The starting design is a 63-residue minibinder that lays its strands and loops across a pentapeptide repeat-containing protein from Bacteroidetes bacterium HGW-Bacteroidetes-6. All structures and binding outcomes here are computed, not measured.

Target: MTTDFFSTITEAQNEGGSVNLSDKKFEDGSLENYQITDSYFERVEFFKMNFSAVAFVAVYFIDCQFIDCTFTDDCSFYKTEFHNCRLEKCRFNSGEFNKCEFYSIDFLINTCEKWSLDWSFFYSSDLRRNIFFDGSLKGTIFSECKMFGFKTERMSIDKDYLPKFDQIDMSEDGNSTDYGSSEEILSLICKID

Starting binder: MYIIVAKDPKDDPDGDGEIARVVVRVPKISEETIKKAVEKAKKEYPDVDEDDIEIKPFKEKDN

Binder I3, I19, R21 and F58 rest against target Y103, W119, I141 and Y123, respectively. Salt bridges surround them: binder K7 to target E101, D16 to target K99, R25 to target E144, K56 to target E81 and E101, and K61 to target D106.

Each trial swaps binder residues in the reference, the best design so far. Swaps carry forward only when the result becomes the new reference.

## Trial 1: position 22

V22→A shortens a second-strand residue that has no lasting target contact. The modelled interaction gets much stronger, and this becomes the reference. A22 only grazes target F121, but binder R21 gains a hydrogen bond to the target G139 backbone, and binder E44 and Y45 engage target K164. The smaller side chain probably lets other residues settle into place.

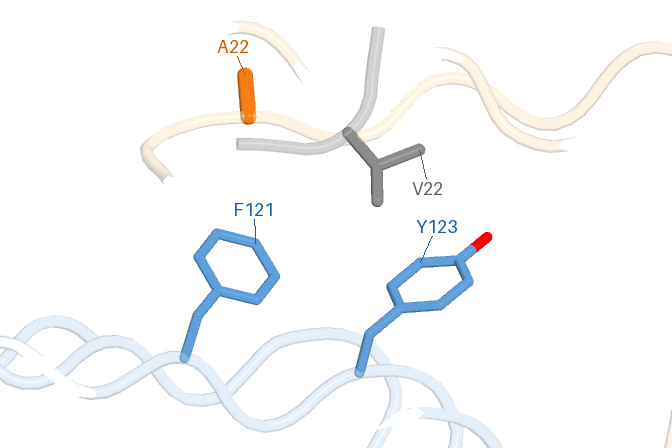
V22→A near target F121 and Y123, with the old side chain gray, the new one orange and target residues blue. Only one of the repeated predictions is pictured each time, with dashes for its possible hydrogen bonds; some don't hold up in repeat predictions, and the text doesn't count them.

## Trial 2: positions 19, 45, 62

I19→N/Y45→R/D62→E alters loop residues. I19 lies against target K99 and W119, Y45 hydrogen-bonds to target K164, and D62 has no regular partner. The result is a far poorer predicted binder. N19 keeps its neighbours, but target K164 loses its bonds to binder positions 44 and 45. Arginine may be repelled by that lysine, though its effect is not isolated.

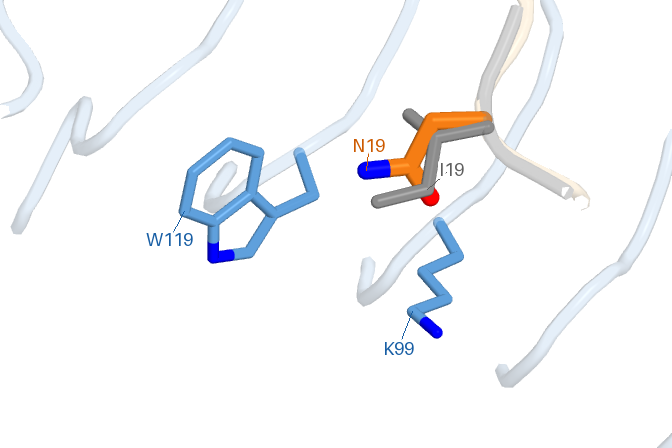
I19→N beside target K99 and W119.

## Trial 3: positions 20, 44, 56

Before A20→S/E44→L/K56→E, A20 touches target E101 and F121, helix residue E44 pairs with target K164, and K56 bridges target E81 and E101. The set is predicted to be strongly deleterious. S20 hydrogen-bonds to target E101, but the salt bridges from 44 and 56 disappear. E56 now faces target E81, a likely source of repulsion.

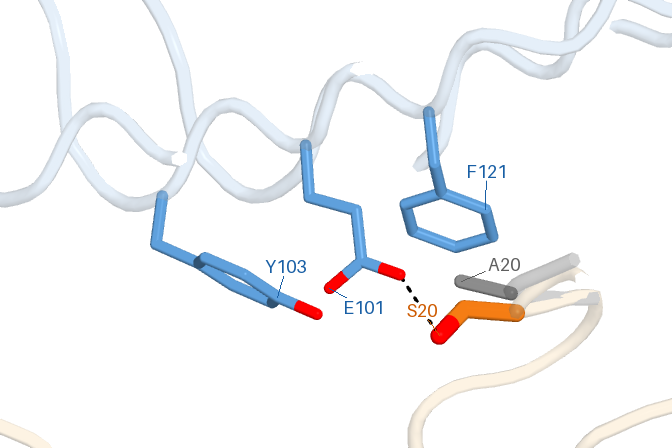
A20→S with target E101, Y103 and F121.

## Trial 4: positions 19, 60, 62

I19→A/E60→Q/D62→Q trims the isoleucine on target K99 and W119 and neutralizes two tail residues, of which only E60 brushes the target, at S104. This is a better predicted binder and the new reference. A19 retains target K99, while binder R21 reaches target W119, P13 meets target K99 and E18 meets target K79. Less bulk may let the loop fit closer, but the tail swaps could also contribute.

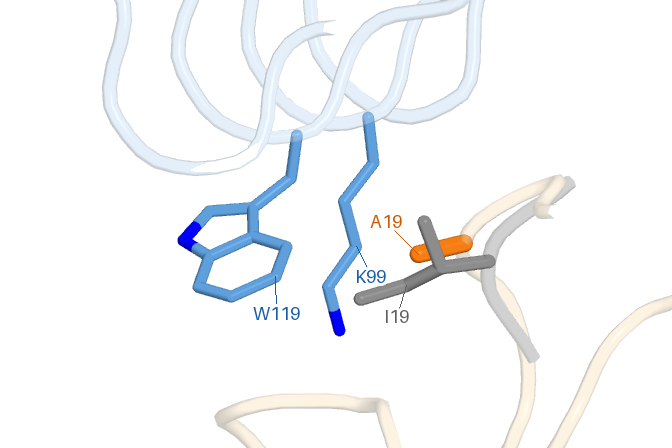
I19→A beside target K99 and W119.

## Trial 5: positions 7, 25, 59

K7→V/R25→K/K59→E involves the K7 bridge to target E101, the R25 bonds to target Y123 and E144, and the K59 backbone bonds to target N84 and S104. A much weaker binder is expected. The binder shifts, V7 detaches, K25 keeps only target E144, and E59 keeps only target S104. These polar losses plausibly add up.

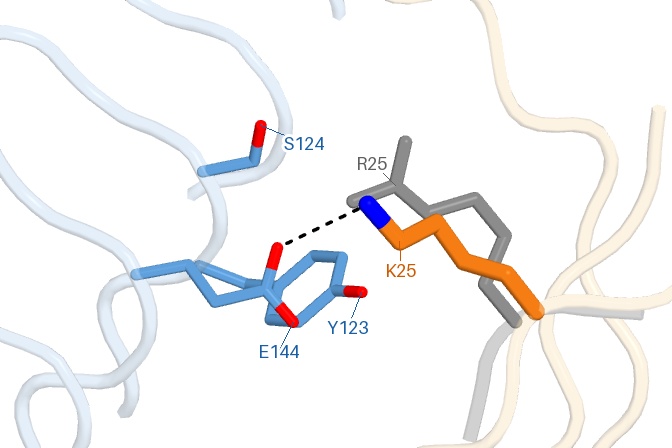
R25→K with target Y123, S124 and E144.

## Trial 6: position 28

K28→E reverses the charge of a loop residue with no stable target partner. The swap is predicted to be neutral, so the reference stands. E28 finds no partner either, which probably explains the indifference.

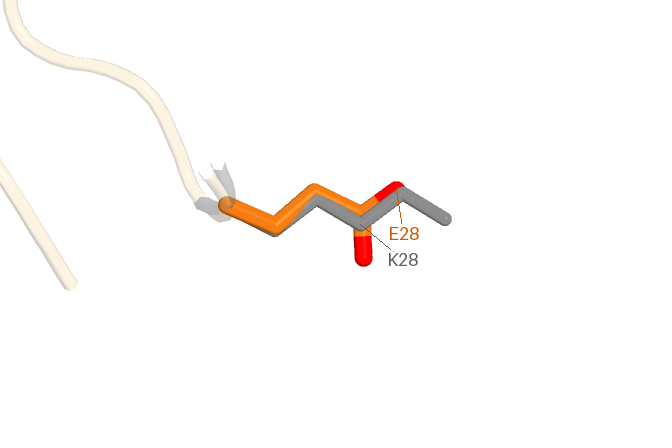
K28→E, with no target residue near enough to draw.

## Trial 7: positions 13, 58, 59

P13→N/F58→L/K59→R replaces a proline against target K99 and W119, a phenylalanine against target S104, Y123 and S124, and a lysine backbone-bonded to target N84 and S104. The modelled interaction gets far weaker. R59 pairs with target D63, but L58 retains only target Y123, and binder D12 and D14 release target K99. Proline's rigidity may hold that acidic loop in shape.

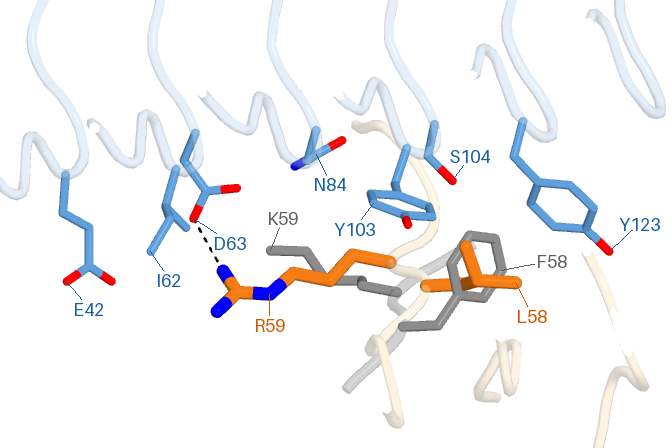
K59→R and F58→L among target residues including D63, N84, S104 and Y123.

## Trial 8: positions 21, 23, 45

Next comes R21→N/V23→Y/Y45→M. R21 spans target W119, G139 and I141, V23 sits on target F121 and Y123, and Y45 bonds to target K164. The combination is predicted to be highly deleterious. Y23 adds hydrogen bonds to target S143 and D166, but N21 reaches only target I141 and M45 disengages. Lost reach, added bulk or both may outweigh the new bonds.

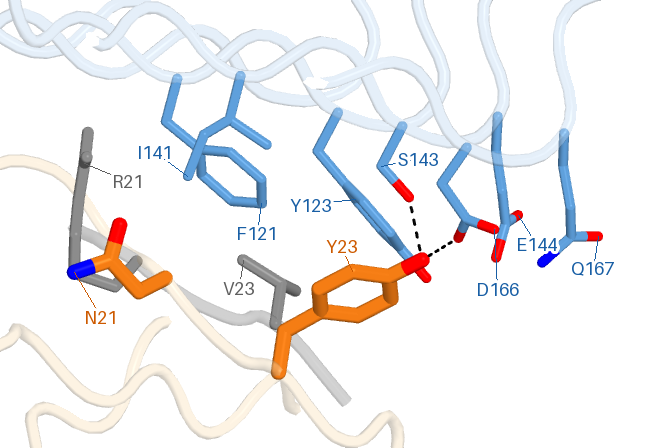
V23→Y and R21→N near target F121, Y123, I141, S143 and D166.

## Trial 9: positions 13, 14, 23

P13→D/D14→P/V23→Y again replaces the valine on target F121 and Y123, and exchanges two loop residues that touch target K99. This variant is expected to be a far weaker binder. Y23 repeats its hydrogen bonds, while positions 13 and 14 leave the target. Moving the proline likely reshapes the loop, although the tyrosine may share the blame.

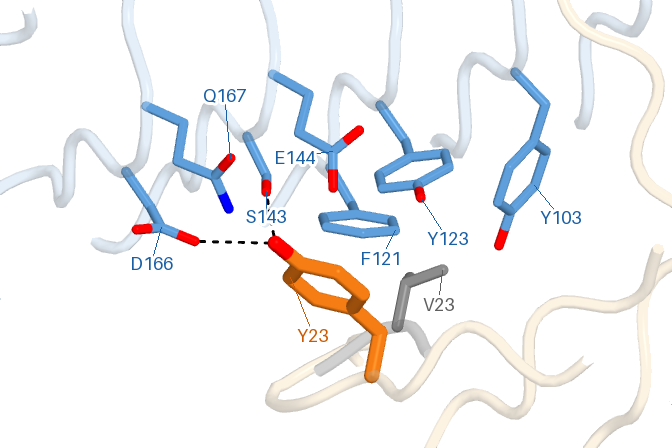
V23→Y near target F121, Y123, S143 and D166.

## Trial 10: positions 7, 59, 61

K7→Q/K59→Q/K61→S removes three positive charges. K7 pairs with target E101, K61 pairs with target D106, and K59 bonds through its backbone. The design is a much poorer predicted binder. Q59 preserves the backbone bonds, but the salt bridges are gone, suggesting that these target acids need cationic partners.

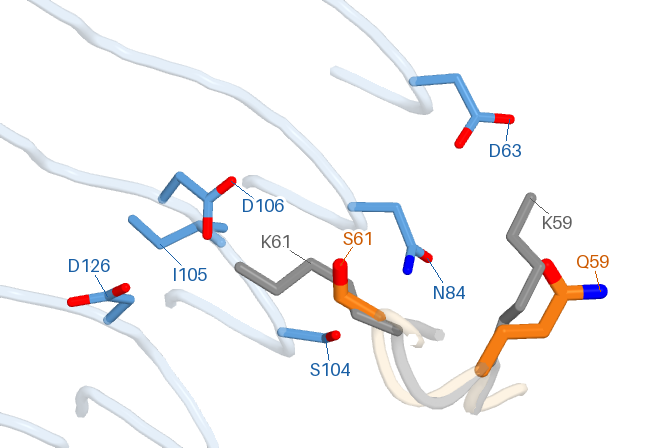
K61→S and K59→Q near target N84, S104 and D106.

## Trial 11: position 21

R21→K keeps the charge of the arginine that lies on target W119 and I141 and bonds to the target G139 backbone. The modelled interaction gets weaker. K21 merely skims the surface and lacks the hydrogen bond. Arginine's flat guanidinium group apparently supplies something that charge alone cannot.

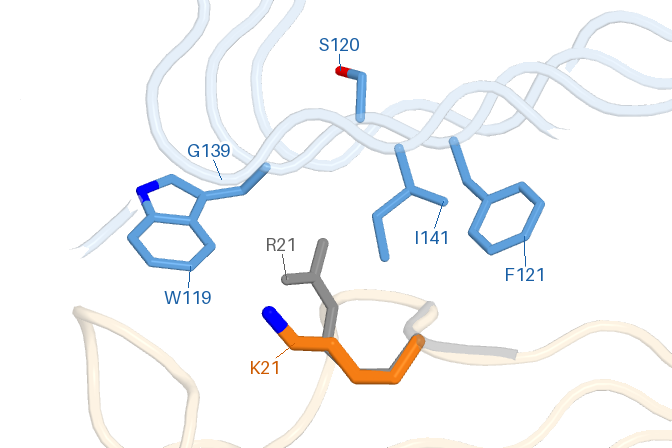
R21→K near target W119, F121, G139 and I141.

## Trial 12: position 22

A22→V restores valine where alanine lightly touches target F121. The reversal is predicted to be strongly deleterious. V22 now presses against target F121 and Y123, yet binder P13 and D14 lose interactions with target K99. As trial 1 suggests, a branched side chain may prop the surfaces apart.

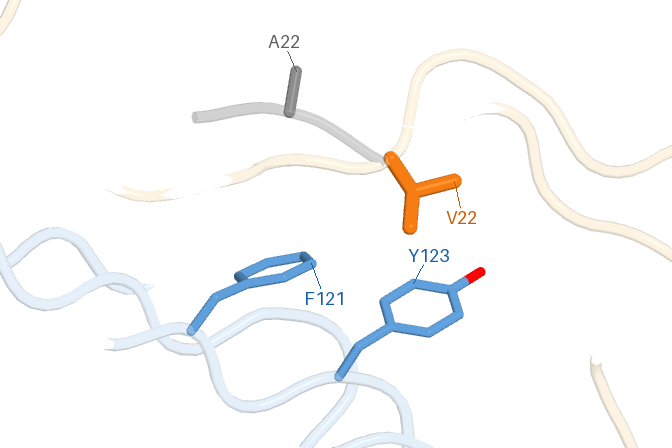
A22→V beside target F121 and Y123.

## Trial 13: position 59

K59→R, now alone, changes the residue whose backbone bonds to target N84 and S104. Predicted binding is essentially unchanged, and the reference keeps lysine. R59 retains those bonds and adds a salt bridge to target D63, perhaps too exposed to matter. The loss in trial 7 therefore probably involves its other swaps.

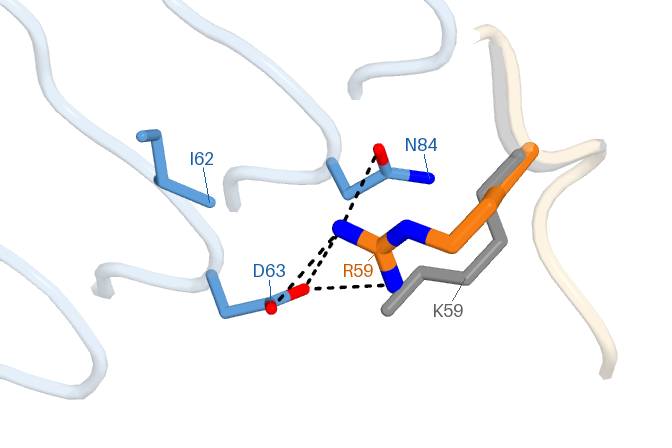
K59→R with target I62, D63 and N84.

## Trial 14: positions 7, 18, 57

In K7→V/E18→K/P57→I, the outgoing residues respectively pair with target E101, lean on target K79 and graze target H83. The modelled interaction becomes much weaker. The binder repositions, V7 has no partner, and K18 lands on target W119, close to target K164. A lost bridge and like-charge repulsion are both plausible causes.

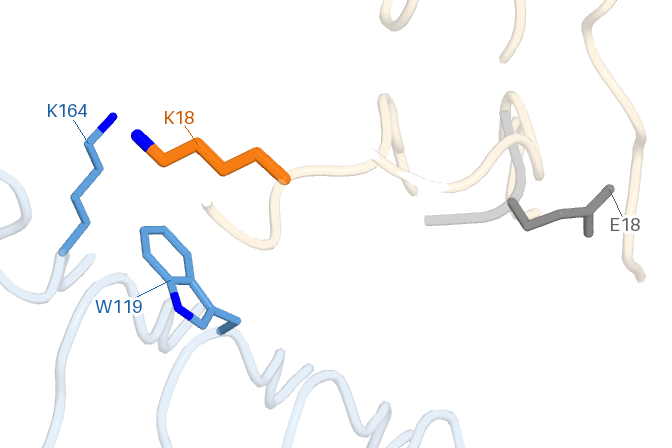
E18→K near target W119 and K164, with the old binder overlaid on the new pose.

## Trial 15: positions 11, 19, 61

Before D11→A/A19→W/K61→Q, D11 brushes target W119, A19 touches target K99, and K61 bonds to target S104 and D106. A far poorer predicted binder results. W19 spreads over target W119, G139, Y161 and K164, possibly displacing binder R21 from target W119. Q61 also loses the lysine's bonds, so the cause remains unresolved.

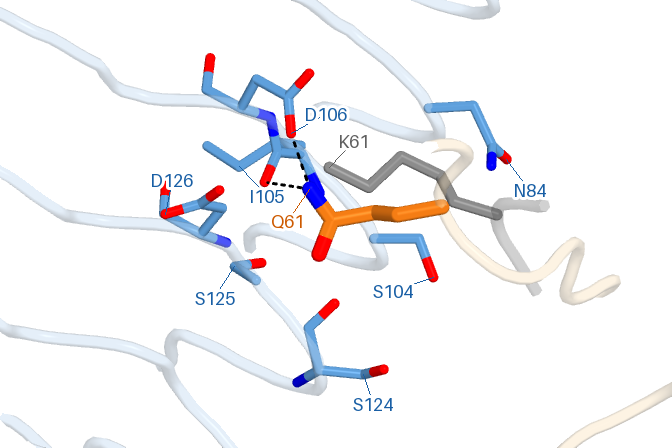
K61→Q near target S104, I105 and D106.

## Trial 16: position 61

K61→R offers a different cation at the salt bridge to target D106. This is expected to be a weaker binder. R61 keeps the bridge and the backbone bond to target S104, and also touches target N84. Binder P13 slips off target K99, but the local contacts do not explain the decline.

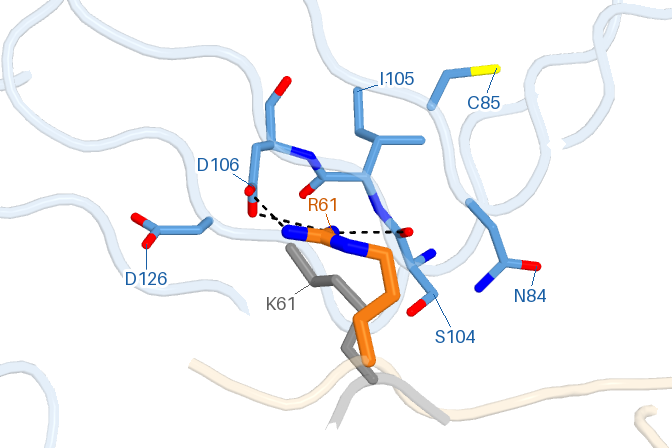
K61→R near target N84, S104 and D106.

## Trial 17: position 23

V23→I adds one carbon to the strand residue on target F121 and Y123. The swap is predicted to be deleterious. I23 also reaches target Y103, while binder D11 and D12 engage target W119 and the loop's hold on target K99 loosens. Extra bulk may disturb the wider fit.

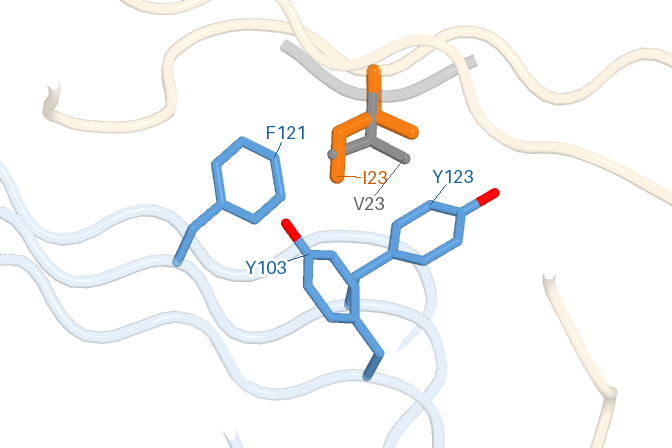
V23→I with target Y103, F121 and Y123.

## Trial 18: position 20

A20→G deletes a methyl group nestled against target E101 and F121. The modelled interaction weakens sharply. G20 makes no lasting contact, the binder moves, and its P13 leaves target K99 and W119. Lost packing and a more flexible backbone could both contribute.

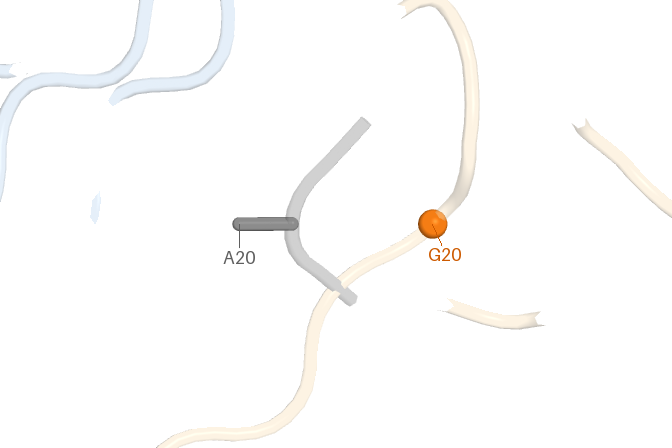
A20→G, with the old binder overlaid on the new pose and no target residue near enough to draw.

## The resulting design

The overall best is the trial 4 design, carrying I19→A/V22→A/E60→Q/D62→Q. It is a far better predicted binder than the start, with a confidently modelled interface.

Final binder: MYIIVAKDPKDDPDGDGEAARAVVRVPKISEETIKKAVEKAKKEYPDVDEDDIEIKPFKQKQN

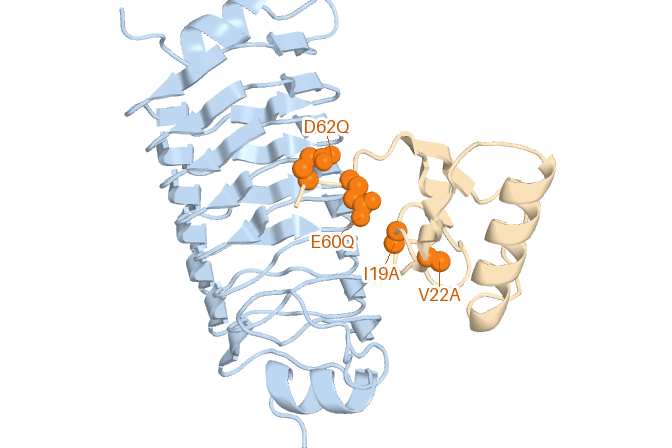
The final complex, with the target pale blue, the binder pale orange and side chains that differ from the start as orange spheres.

## What this target wants

The predictions favor small side chains over the target's aromatic surface around F121 and Y123: alanine at binder 20 rather than glycine, alanine at 22 rather than valine, and valine at 23 rather than isoleucine. Arginine is preferred at binder 21, where it covers target W119 and I141 and bonds to target G139. At binder 61, facing target D106, lysine is favored over arginine. Single swaps support each of these choices.

Less certainly, since the evidence comes from combined swaps, the predictions favor cations at binder 7, 25 and 56 opposite the target's glutamates, alanine at 19, tyrosine at 45 and phenylalanine at 58. They also favor keeping binder P13 and its acidic loop against target K79 and K99.

Avoid placing like charges together, removing these salt bridges or crowding the binder's second strand. In these models, a contact gained at one position often comes with losses elsewhere.